Nanobody design against a bacterial DUF4279 domain-containing protein

Target, the DUF4279 domain-containing protein: MRGFLAGKEREEDTYFAYSATLRISGEIPDMDEISATLGLSPTHSHRKGEKRSANGHPYRQDMWSYTPAVERSEPLHRHIDALWLELKPHKRYLMGLKKSLNVDVFAGYRSNCDTAGIEVPHTSLEMFTELEIPFGVSIIVT

Starting nanobody, numbered sequentially rather than by an antibody scheme: QVQLQESGGGLVQPGGSLRLSCAASGTIISRNNMGWYRQAPGKERELVASITSRGYIAYAESVEGRFTISRDNVKNTLYLQMNSLKPEDTAMYYCRDKTRDSWGQGTQVTVSS

This is the structural model for those sequences.
């Protein structure tokens, strides 16, 4: 079954939004080293103890994350492929980080359709097998 | 409008050198994250070299020590110096403004004896 289309015919009734984010978390000695080694600026970072909001709980760990600039309505595999394009040359470094840090990919799915499915071509799964990380999807249906 | 125009490709013997250029307009490359990518026939596009707005440089393992990315901020031009070329470097080479998500049309590099 093919993935879902964000079509003009369903603009008022149906939407789909996707993302894929590299997350590096734990006790991070030097976030600038991650940025320099990967050749990427983080889209988000924080230190343990910072608060998400004035009344929020402090973050429990350091975080460095990067989300490629892919239009959110593009299918999930386009986000995964864009991320792997940047990361693949640095596989050895990323595998090394896993010895002391959490390294994963947070795949996001959001829609207003409760009967939809997600399709990811096998060619887009290389990142997860090469980095030995789970393929997990955060699903929010409203 | 961002426009990226690559040049400098061609046919070269193994062990030879080429310098690729990417002239940019509608964007300021010194403020953006830039990269060179390549795609060989039948293969997926891959990152070759990148330079961040802060000047951090990274290379794919397969080209490290042989290729050098640089930029001329006055000419608003990105470069890729390719030395010690091998047949496996044969590909279409693309310049990308990663911040603006814009691609050039590509320049062919062919390494053959």
């Amino acid at each position: 079954m093919r993935g879902f289309l964000a079509g003009k015919e369903r603009e008022e009734d149906t939407y789909f939004a996707y993302s894929a984010t590299l997350r590096i978390s734990g006790e991070i000695p030097d976030m600038d080293e991650i940025s320099a080694t990967l050749g990427l600026s983080p889209t988000h970072s924080h230190r343990k103890g910072e608060k998400r909001s004035a009344n929020g709980h402090p973050y429990r760990q350091d975080m460095w994350s990067y989300t490629p600039a892919v239009e959110r309505s593009e299918p999930l595999h386009r986000h995964i492929d864009a991320l792997w394009l940047e990361l693949k040359p640095h596989k050895r470094y990323l595998m090394g980080l896993k010895k002391s840090l959490n390294v994963d990919v947070f795949a996001g799915y959001r829609s207003n359709c409760d009967t939809a499915g997600i399709e990811v071509p096998h060619t887009s799964l290389e990142m997860f097998t090469e980095l030995e990380i789970p393929f997990g999807v955060s699903i929010i249906v409203t | 409008q961002v426009q990226l125009q690559e040049s400098g490709g061609g046919l070269v013997q193994p062990g030879g050198s080429l310098r690729l250029s990417c002239a940019a307009s509608g964007t300021i490359i010194s403020r953006n994250n830039m990269g060179w990518y390549r795609q060989a026939p039948g293969k997926e596009r891959e990152l070759v070299a990148s330079i961040t707005s802060r000047g951090y440089i990274a290379y794919a393992e397969s080209v490290e020590g042989r290729f050098t990315i640089s930029r001329d901020n006055v000419k608003n031009t990105l470069y890729l110096q390719m030395n010690s070329l091998k047949p496996e470097d044969t590909a279409m080479y693309y310049c990308r403004d990663k911040t603006r998500d814009s691609w050039g049309q590509g320049t062919q590099v062919t390494v053959s004896s």

All structures and binding changes here were predicted by computation, not observed experimentally.

Design 1. Binder tyrosine 59, in CDR2, was mutated to glutamate. The tyrosine had only grazed target His90. Predicted affinity fell sharply relative to the starting nanobody, which remained the parent. The variant could not be placed reliably. So slight a contact hardly explained this, though the added negative charge may have been unfavorable.

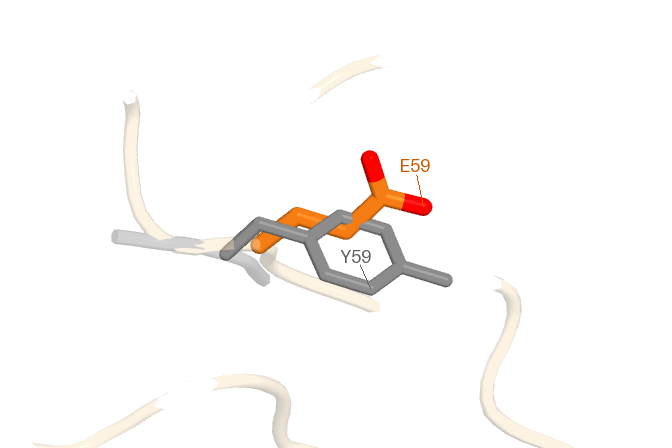
Tyrosine 59 to glutamate, old side chain gray and new orange, with no target residue (blue in close-ups) near enough to draw. In every panel, a dashed line is a polar contact in that particular model; only those that persist from model to model count as bonds in the text.

Design 2. Binder serine 50, a CDR2 residue lightly touching target Gly39, was mutated to histidine. Modelled binding was about as strong as in the parent, which was kept. His50 rested against target Leu38 and Gly39, and binder Arg45 met target Leu85, but the extra contact apparently brought no net benefit.

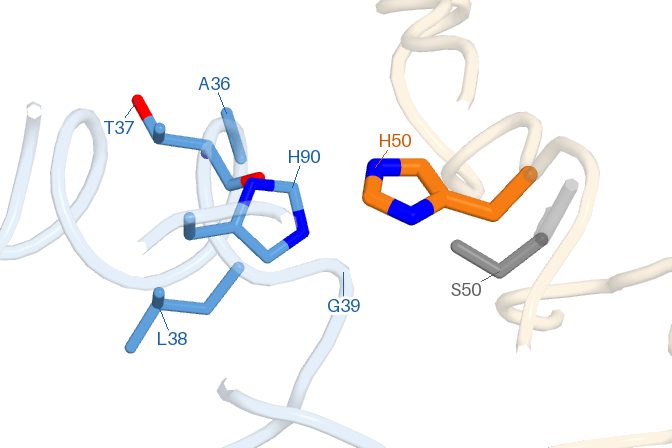
Serine 50 to histidine, with target Ala36 through Gly39 and His90.

Design 3. Three binder mutations came together: serine 53 to threonine and isoleucine 57 to threonine in CDR2, and aspartate 101 to asparagine in CDR3. Ser53 had lacked a consistent partner, while Ile57 and Asp101 had brushed target Ala36 and Ala69, respectively. All told, the variant was predicted to bind more strongly, and it became the parent.

Thr53 hydrogen-bonded to target Ser41, Asn101 lay against target Ala69 and hydrogen-bonded to its backbone, and Thr57 stayed marginal. Binder Leu47 and Lys98 gained packing against target Glu86, as did binder Ser50 against target Gly39. The new hydrogen bonds plausibly helped, but no single mutation could be credited.

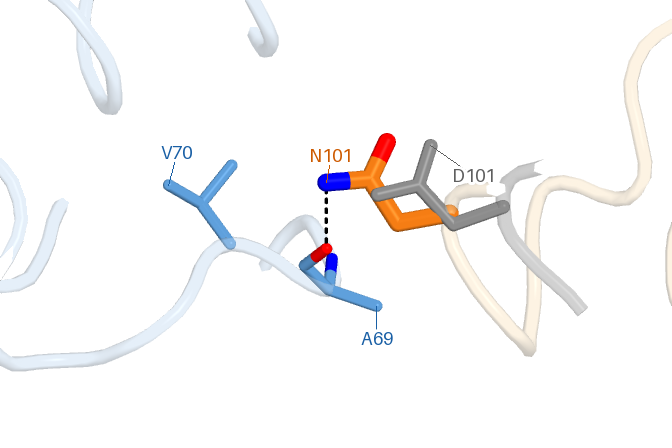
Aspartate 101 to asparagine, with target Ala69 and Val70.

Design 4. Binder asparagine 101, hydrogen-bonded to the backbone of target Ala69, was mutated to lysine. The variant was expected to bind far less strongly and was dropped. No dependable complex emerged. A long, charged side chain may have been unable to replace the short amide against that backbone.

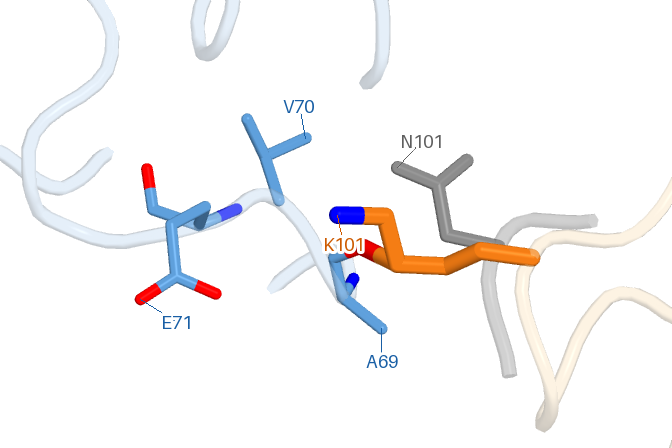
Asparagine 101 to lysine, with target Ala69, Val70 and Glu71.

Design 5. Binder tyrosine 59, still just brushing target His90, was mutated to arginine. Predicted binding improved, and this design became the parent. Arg59 also only grazed His90, and binder Tyr56 lost its packing against target Ser35, so contacts did not explain the gain. Together with the glutamate result, it suggested a preference for positive charge here.

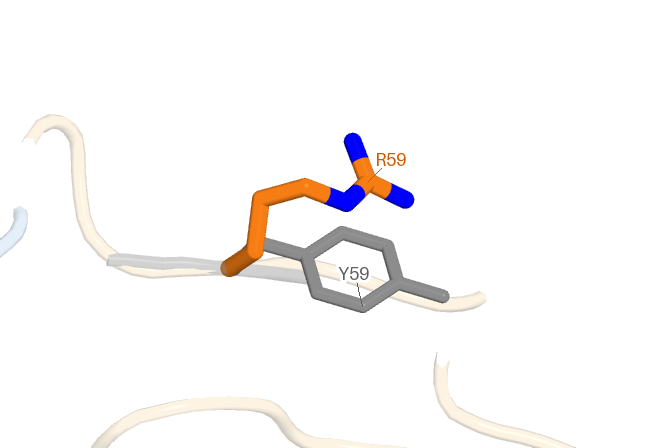
Tyrosine 59 to arginine, with no target residue close enough to draw.

Design 6. Binder tyrosine 56, in CDR2, was mutated to arginine. Its ring had lain against Asp32 and Ala36 on a target helix. The nanobody ended up binding far worse in the prediction, and the parent stayed. No convincing bound arrangement was found, suggesting that a possible charge pair with Asp32 could not substitute for the ring's packing.

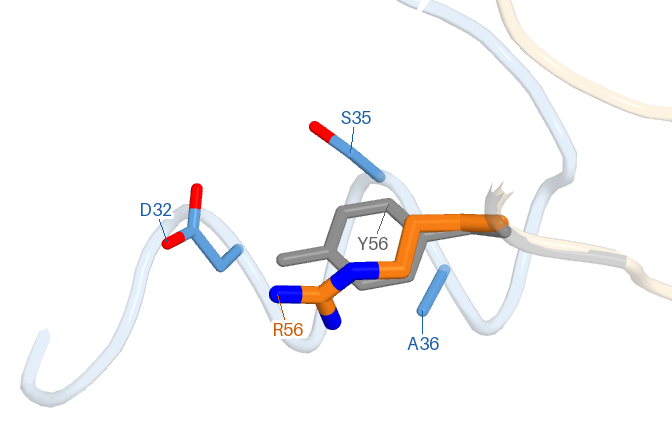
Tyrosine 56 to arginine, with target Asp32, Ser35 and Ala36.

Design 7. Binder arginine 96, a CDR3 residue salt-bridged to target Glu86, was mutated to lysine. Computed affinity rose relative to the parent, and the mutation was carried forward. Lys96 made no persistent target contact, which left the gain unexplained. Binder Tyr37 and Lys98 already engaged Glu86, perhaps making this bridge dispensable.

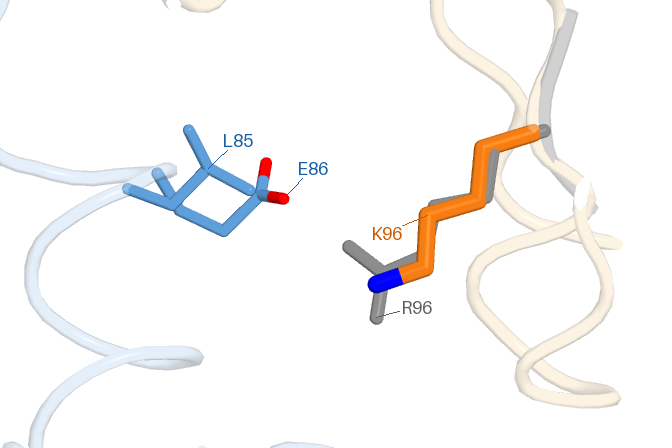
Arginine 96 to lysine, with target Leu85 and Glu86.

Design 8. The binder's CDR2 received threonine 52 to tryptophan, arginine 54 to lysine and alanine 58 to valine. Thr52 had sat against target Gly39 and Leu40, Arg54 had salt-bridged to target Asp32, and Ala58 had skimmed target Ala36 through Gly39 and His90. The modelled association was much weaker than in the parent, which was retained.

Trp52 spread across target Ser35, Ala36 and Gly39 through Ser41, while Lys54 and Val58 kept their predecessors' contacts. Binder Leu47, Ser50 and Tyr56 lost packing against target Glu86, Gly39 and Asp32, respectively. Added bulk may have unseated the surrounding interface, though the mutations' effects were not separated.

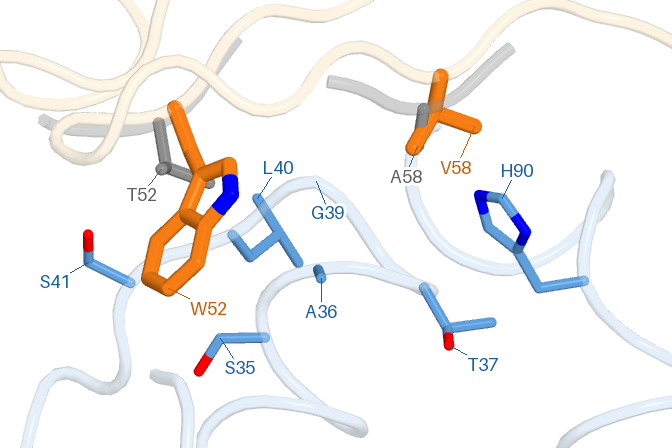
Threonine 52 to tryptophan and alanine 58 to valine, with target residues including Ala36, Gly39, Leu40 and His90.

Design 9. Binder asparagine 33, in CDR1, was mutated to tyrosine. It had hydrogen-bonded to the backbone and side chain of target Ser41. Overall, the variant was predicted to bind much more weakly and was discarded. Its position on the target was uncertain. The ring probably could not fit where the small amide had met the loop.

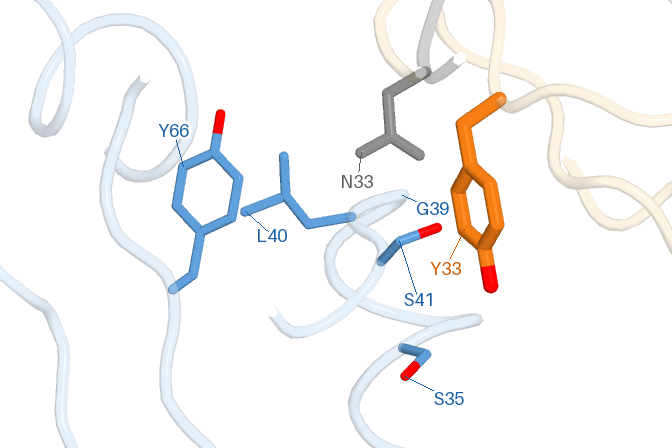
Asparagine 33 to tyrosine, with target Ser35, Gly39 through Ser41 and Tyr66.

Design 10. Binder arginine 31, a CDR1 residue without a stable target partner, was mutated to lysine. The variant was expected to bind about as strongly, and the parent stood. Lys31 likewise found no partner, consistent with a charge-preserving swap outside the contact surface.

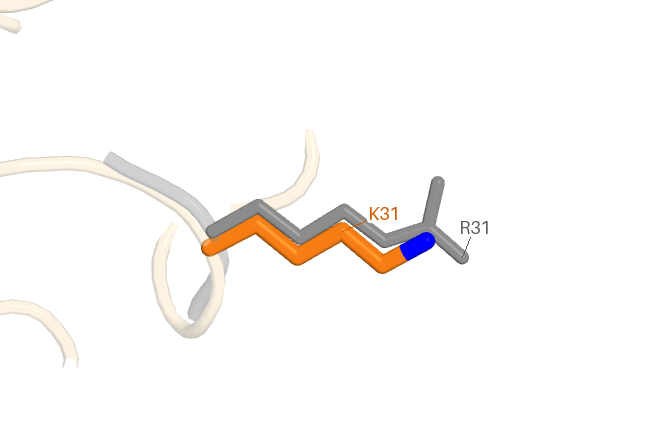
Arginine 31 to lysine, with no target residue within drawing range.

Design 11. Binder alanine 58, in glancing contact with target Ala36 through Gly39 and His90, was mutated to glutamine. Predicted binding suffered badly, so alanine stayed. Gln58 pressed against target Thr37 and His90, and binder Lys98 gained a hydrogen bond to the target's Gly39 backbone. However, binder Asn33 lost its bond to the target's Ser41 backbone, and binder Leu47 and Ser50 lost the same packing as in design 8. The larger residue may have wedged the surfaces apart.

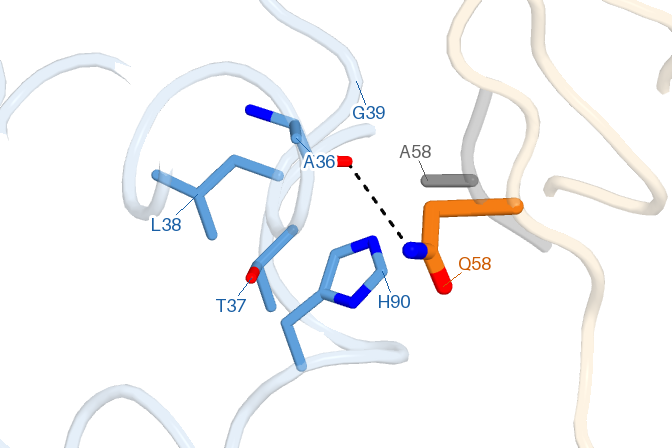
Alanine 58 to glutamine, with target Ala36 through Gly39 and His90.

Design 12. Binder threonine 52, nestled against target Gly39 and Leu40, was mutated to tyrosine. The nanobody ended up with far worse computed binding, and the mutation was dropped. No reliable complex was obtained. As with tryptophan, the ring was probably too large to sit so near the target loop.

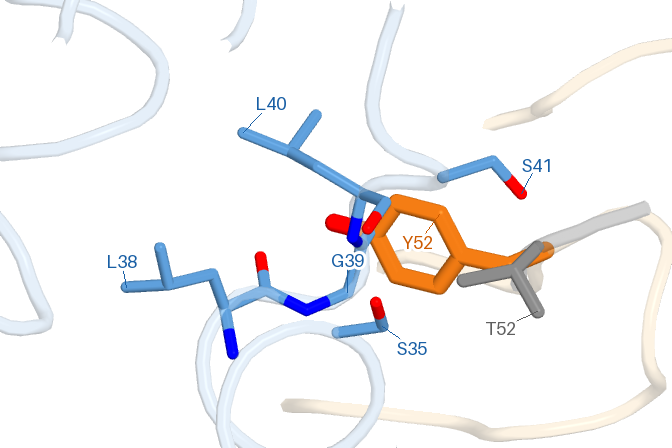
Threonine 52 to tyrosine, overlaid on the parent's pose, with target Ser35 and Leu38 through Ser41.

Design 13. The binder received threonine 53 to serine, arginine 54 to lysine and tyrosine 56 to lysine. Thr53 had hydrogen-bonded to target Ser41, and Arg54 had paired with target Asp32. Tyr56 had hydrogen-bonded to that aspartate and rested on it and target Ala36. Predicted affinity fell steeply relative to the parent, which was kept.

Ser53 preserved the Ser41 bond, but Lys54 scarcely reached Asp32, and Lys56 retained only Ala36. Losing the tyrosine seemed the likeliest cause given design 6, although this combination did not isolate it.

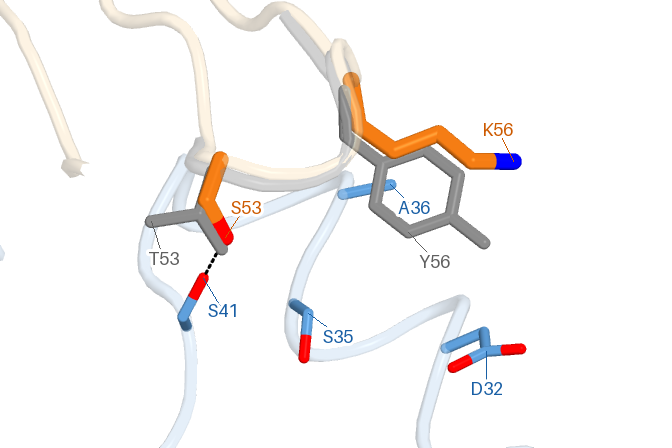
Tyrosine 56 to lysine and threonine 53 to serine, with target Asp32, Ser35, Ala36 and Ser41.

Design 14. Binder arginine 54, salt-bridged to target Asp32, was mutated to lysine alone. Modelled binding was stronger than in the parent, which this design replaced. Lys54 kept the bridge, while binder Asn33 lost its hydrogen bond to the side chain of target Ser41, so contacts offered no clear explanation. The result suggested that the accompanying mutations had caused the losses in designs 8 and 13.

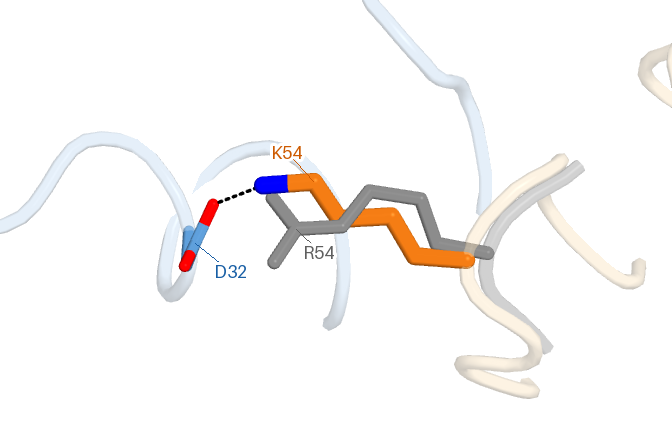
Arginine 54 to lysine, with target Asp32.

Design 15. Binder threonine 52, still against target Gly39 and Leu40, was mutated to arginine. In all, the variant was predicted to bind far more weakly and was set aside. It could not be positioned with confidence. A flexible, charged residue thus fared as poorly as the aromatics, pointing to size as the likely problem.

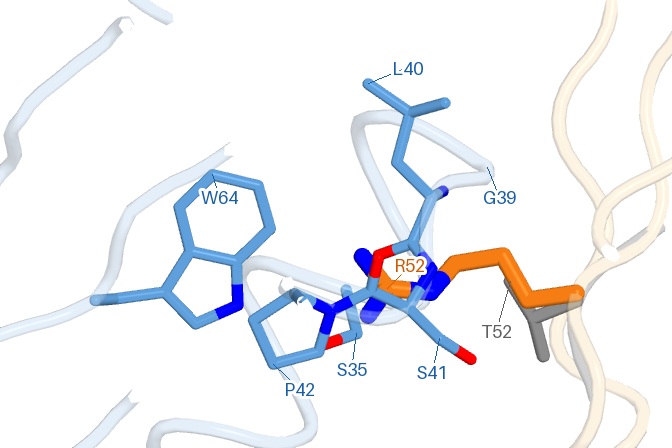
Threonine 52 to arginine, overlaid on the parent's pose, with target Ser35, Gly39 through Pro42 and Trp64.

Design 16. The binder received serine 30 to arginine in CDR1, threonine 53 to serine and lysine 54 to arginine. Ser30 had made no lasting contact, Thr53 had held target Ser41 through packing and backbone and side-chain hydrogen bonds, and Lys54 had paired with target Asp32. The variant was expected to bind less strongly, and the parent remained.

Arg30 found no partner, Arg54 kept the salt bridge, and Ser53 only grazed Ser41. Binder Asn33 regained its bond to the Ser41 side chain but lost the backbone bond and its packing against target Leu40 and Ser41. Binder Tyr56 regained contact with target Ser35. A looser hold on the loop and the reversal of design 14 may both have contributed.

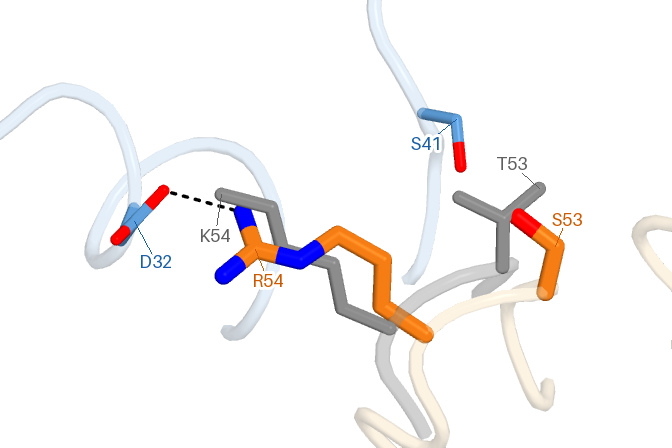
Threonine 53 to serine and lysine 54 to arginine, with target Asp32 and Ser41.

Design 17. Binder lysine 98, in CDR3, was mutated to glutamine. It had lain against target Leu40 and Glu86, forming a salt bridge with the latter. Computed binding suffered greatly, and lysine was retained. The nanobody shifted, with Gln98 settling against target Gly39. Gln98 and binder Tyr37 hydrogen-bonded to that glycine's backbone, and binder Ser50 engaged target Ala36. Meanwhile, binder Asn33 lost contacts with target Leu40 and Ser41, and Tyr37 left target Leu85. The salt bridge had probably helped fix the nanobody's orientation.

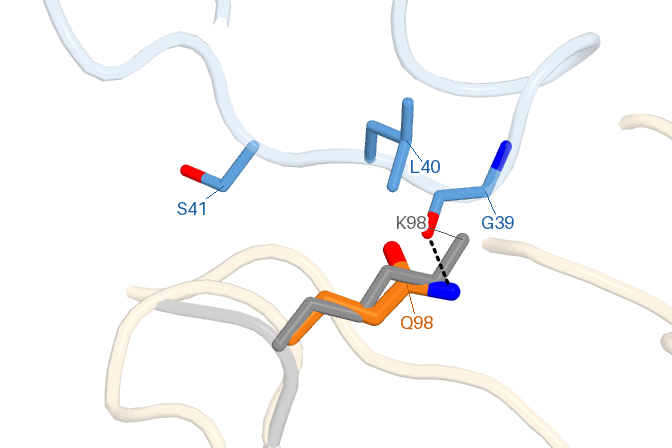
Lysine 98 to glutamine, with the parent overlaid on the variant's pose beside target Gly39, Leu40 and Ser41.

Design 14 was the best overall and was predicted to bind far better than the start, with a confidently modelled interface. Its altered residues were Thr53, Lys54, Thr57, Arg59, Lys96 and Asn101.

Final sequence: QVQLQESGGGLVQPGGSLRLSCAASGTIISRNNMGWYRQAPGKERELVASITTKGYTARAESVEGRFTISRDNVKNTLYLQMNSLKPEDTAMYYCKDKTRNSWGQGTQVTVSS

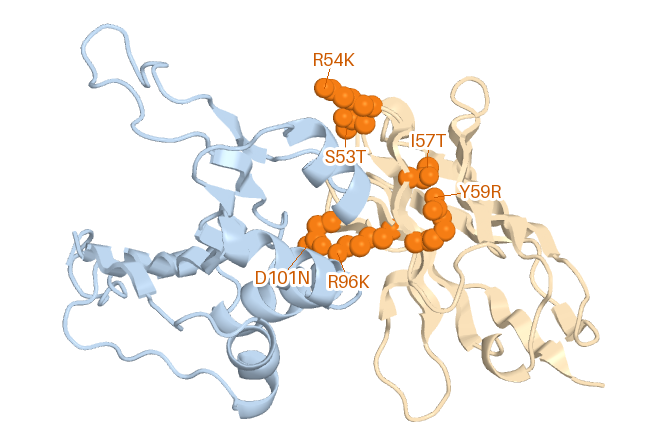
The final complex, target pale blue and binder pale orange, with side chains that differ from the start as orange spheres.

The predictions favored compact polar side chains against the target's Gly39 to Ser41 loop, supplied by binder Asn33, Thr52 and Thr53, and a neutral amide, binder Asn101, against the backbone of target Ala69. Target Asp32 was suited by binder Lys54 and the aromatic Tyr56, and target Glu86 by the positive charge of binder Lys98. Binder Arg59 and Lys96 were also favored, for reasons their contacts did not reveal. In the unmutated binder framework, Tyr37, Leu47 and Trp103 covered the target patch of Leu85, Glu86 and Pro89, while binder Glu61 paired with target Arg92.

The binder changes to avoid, by these predictions, were bulk at positions 33, 52 and 58, glutamate at 59, basic residues at 56, lysine at 101 and loss of charge at 98. Preserving the close fit around the target loop appeared to matter more than adding contacts with larger side chains.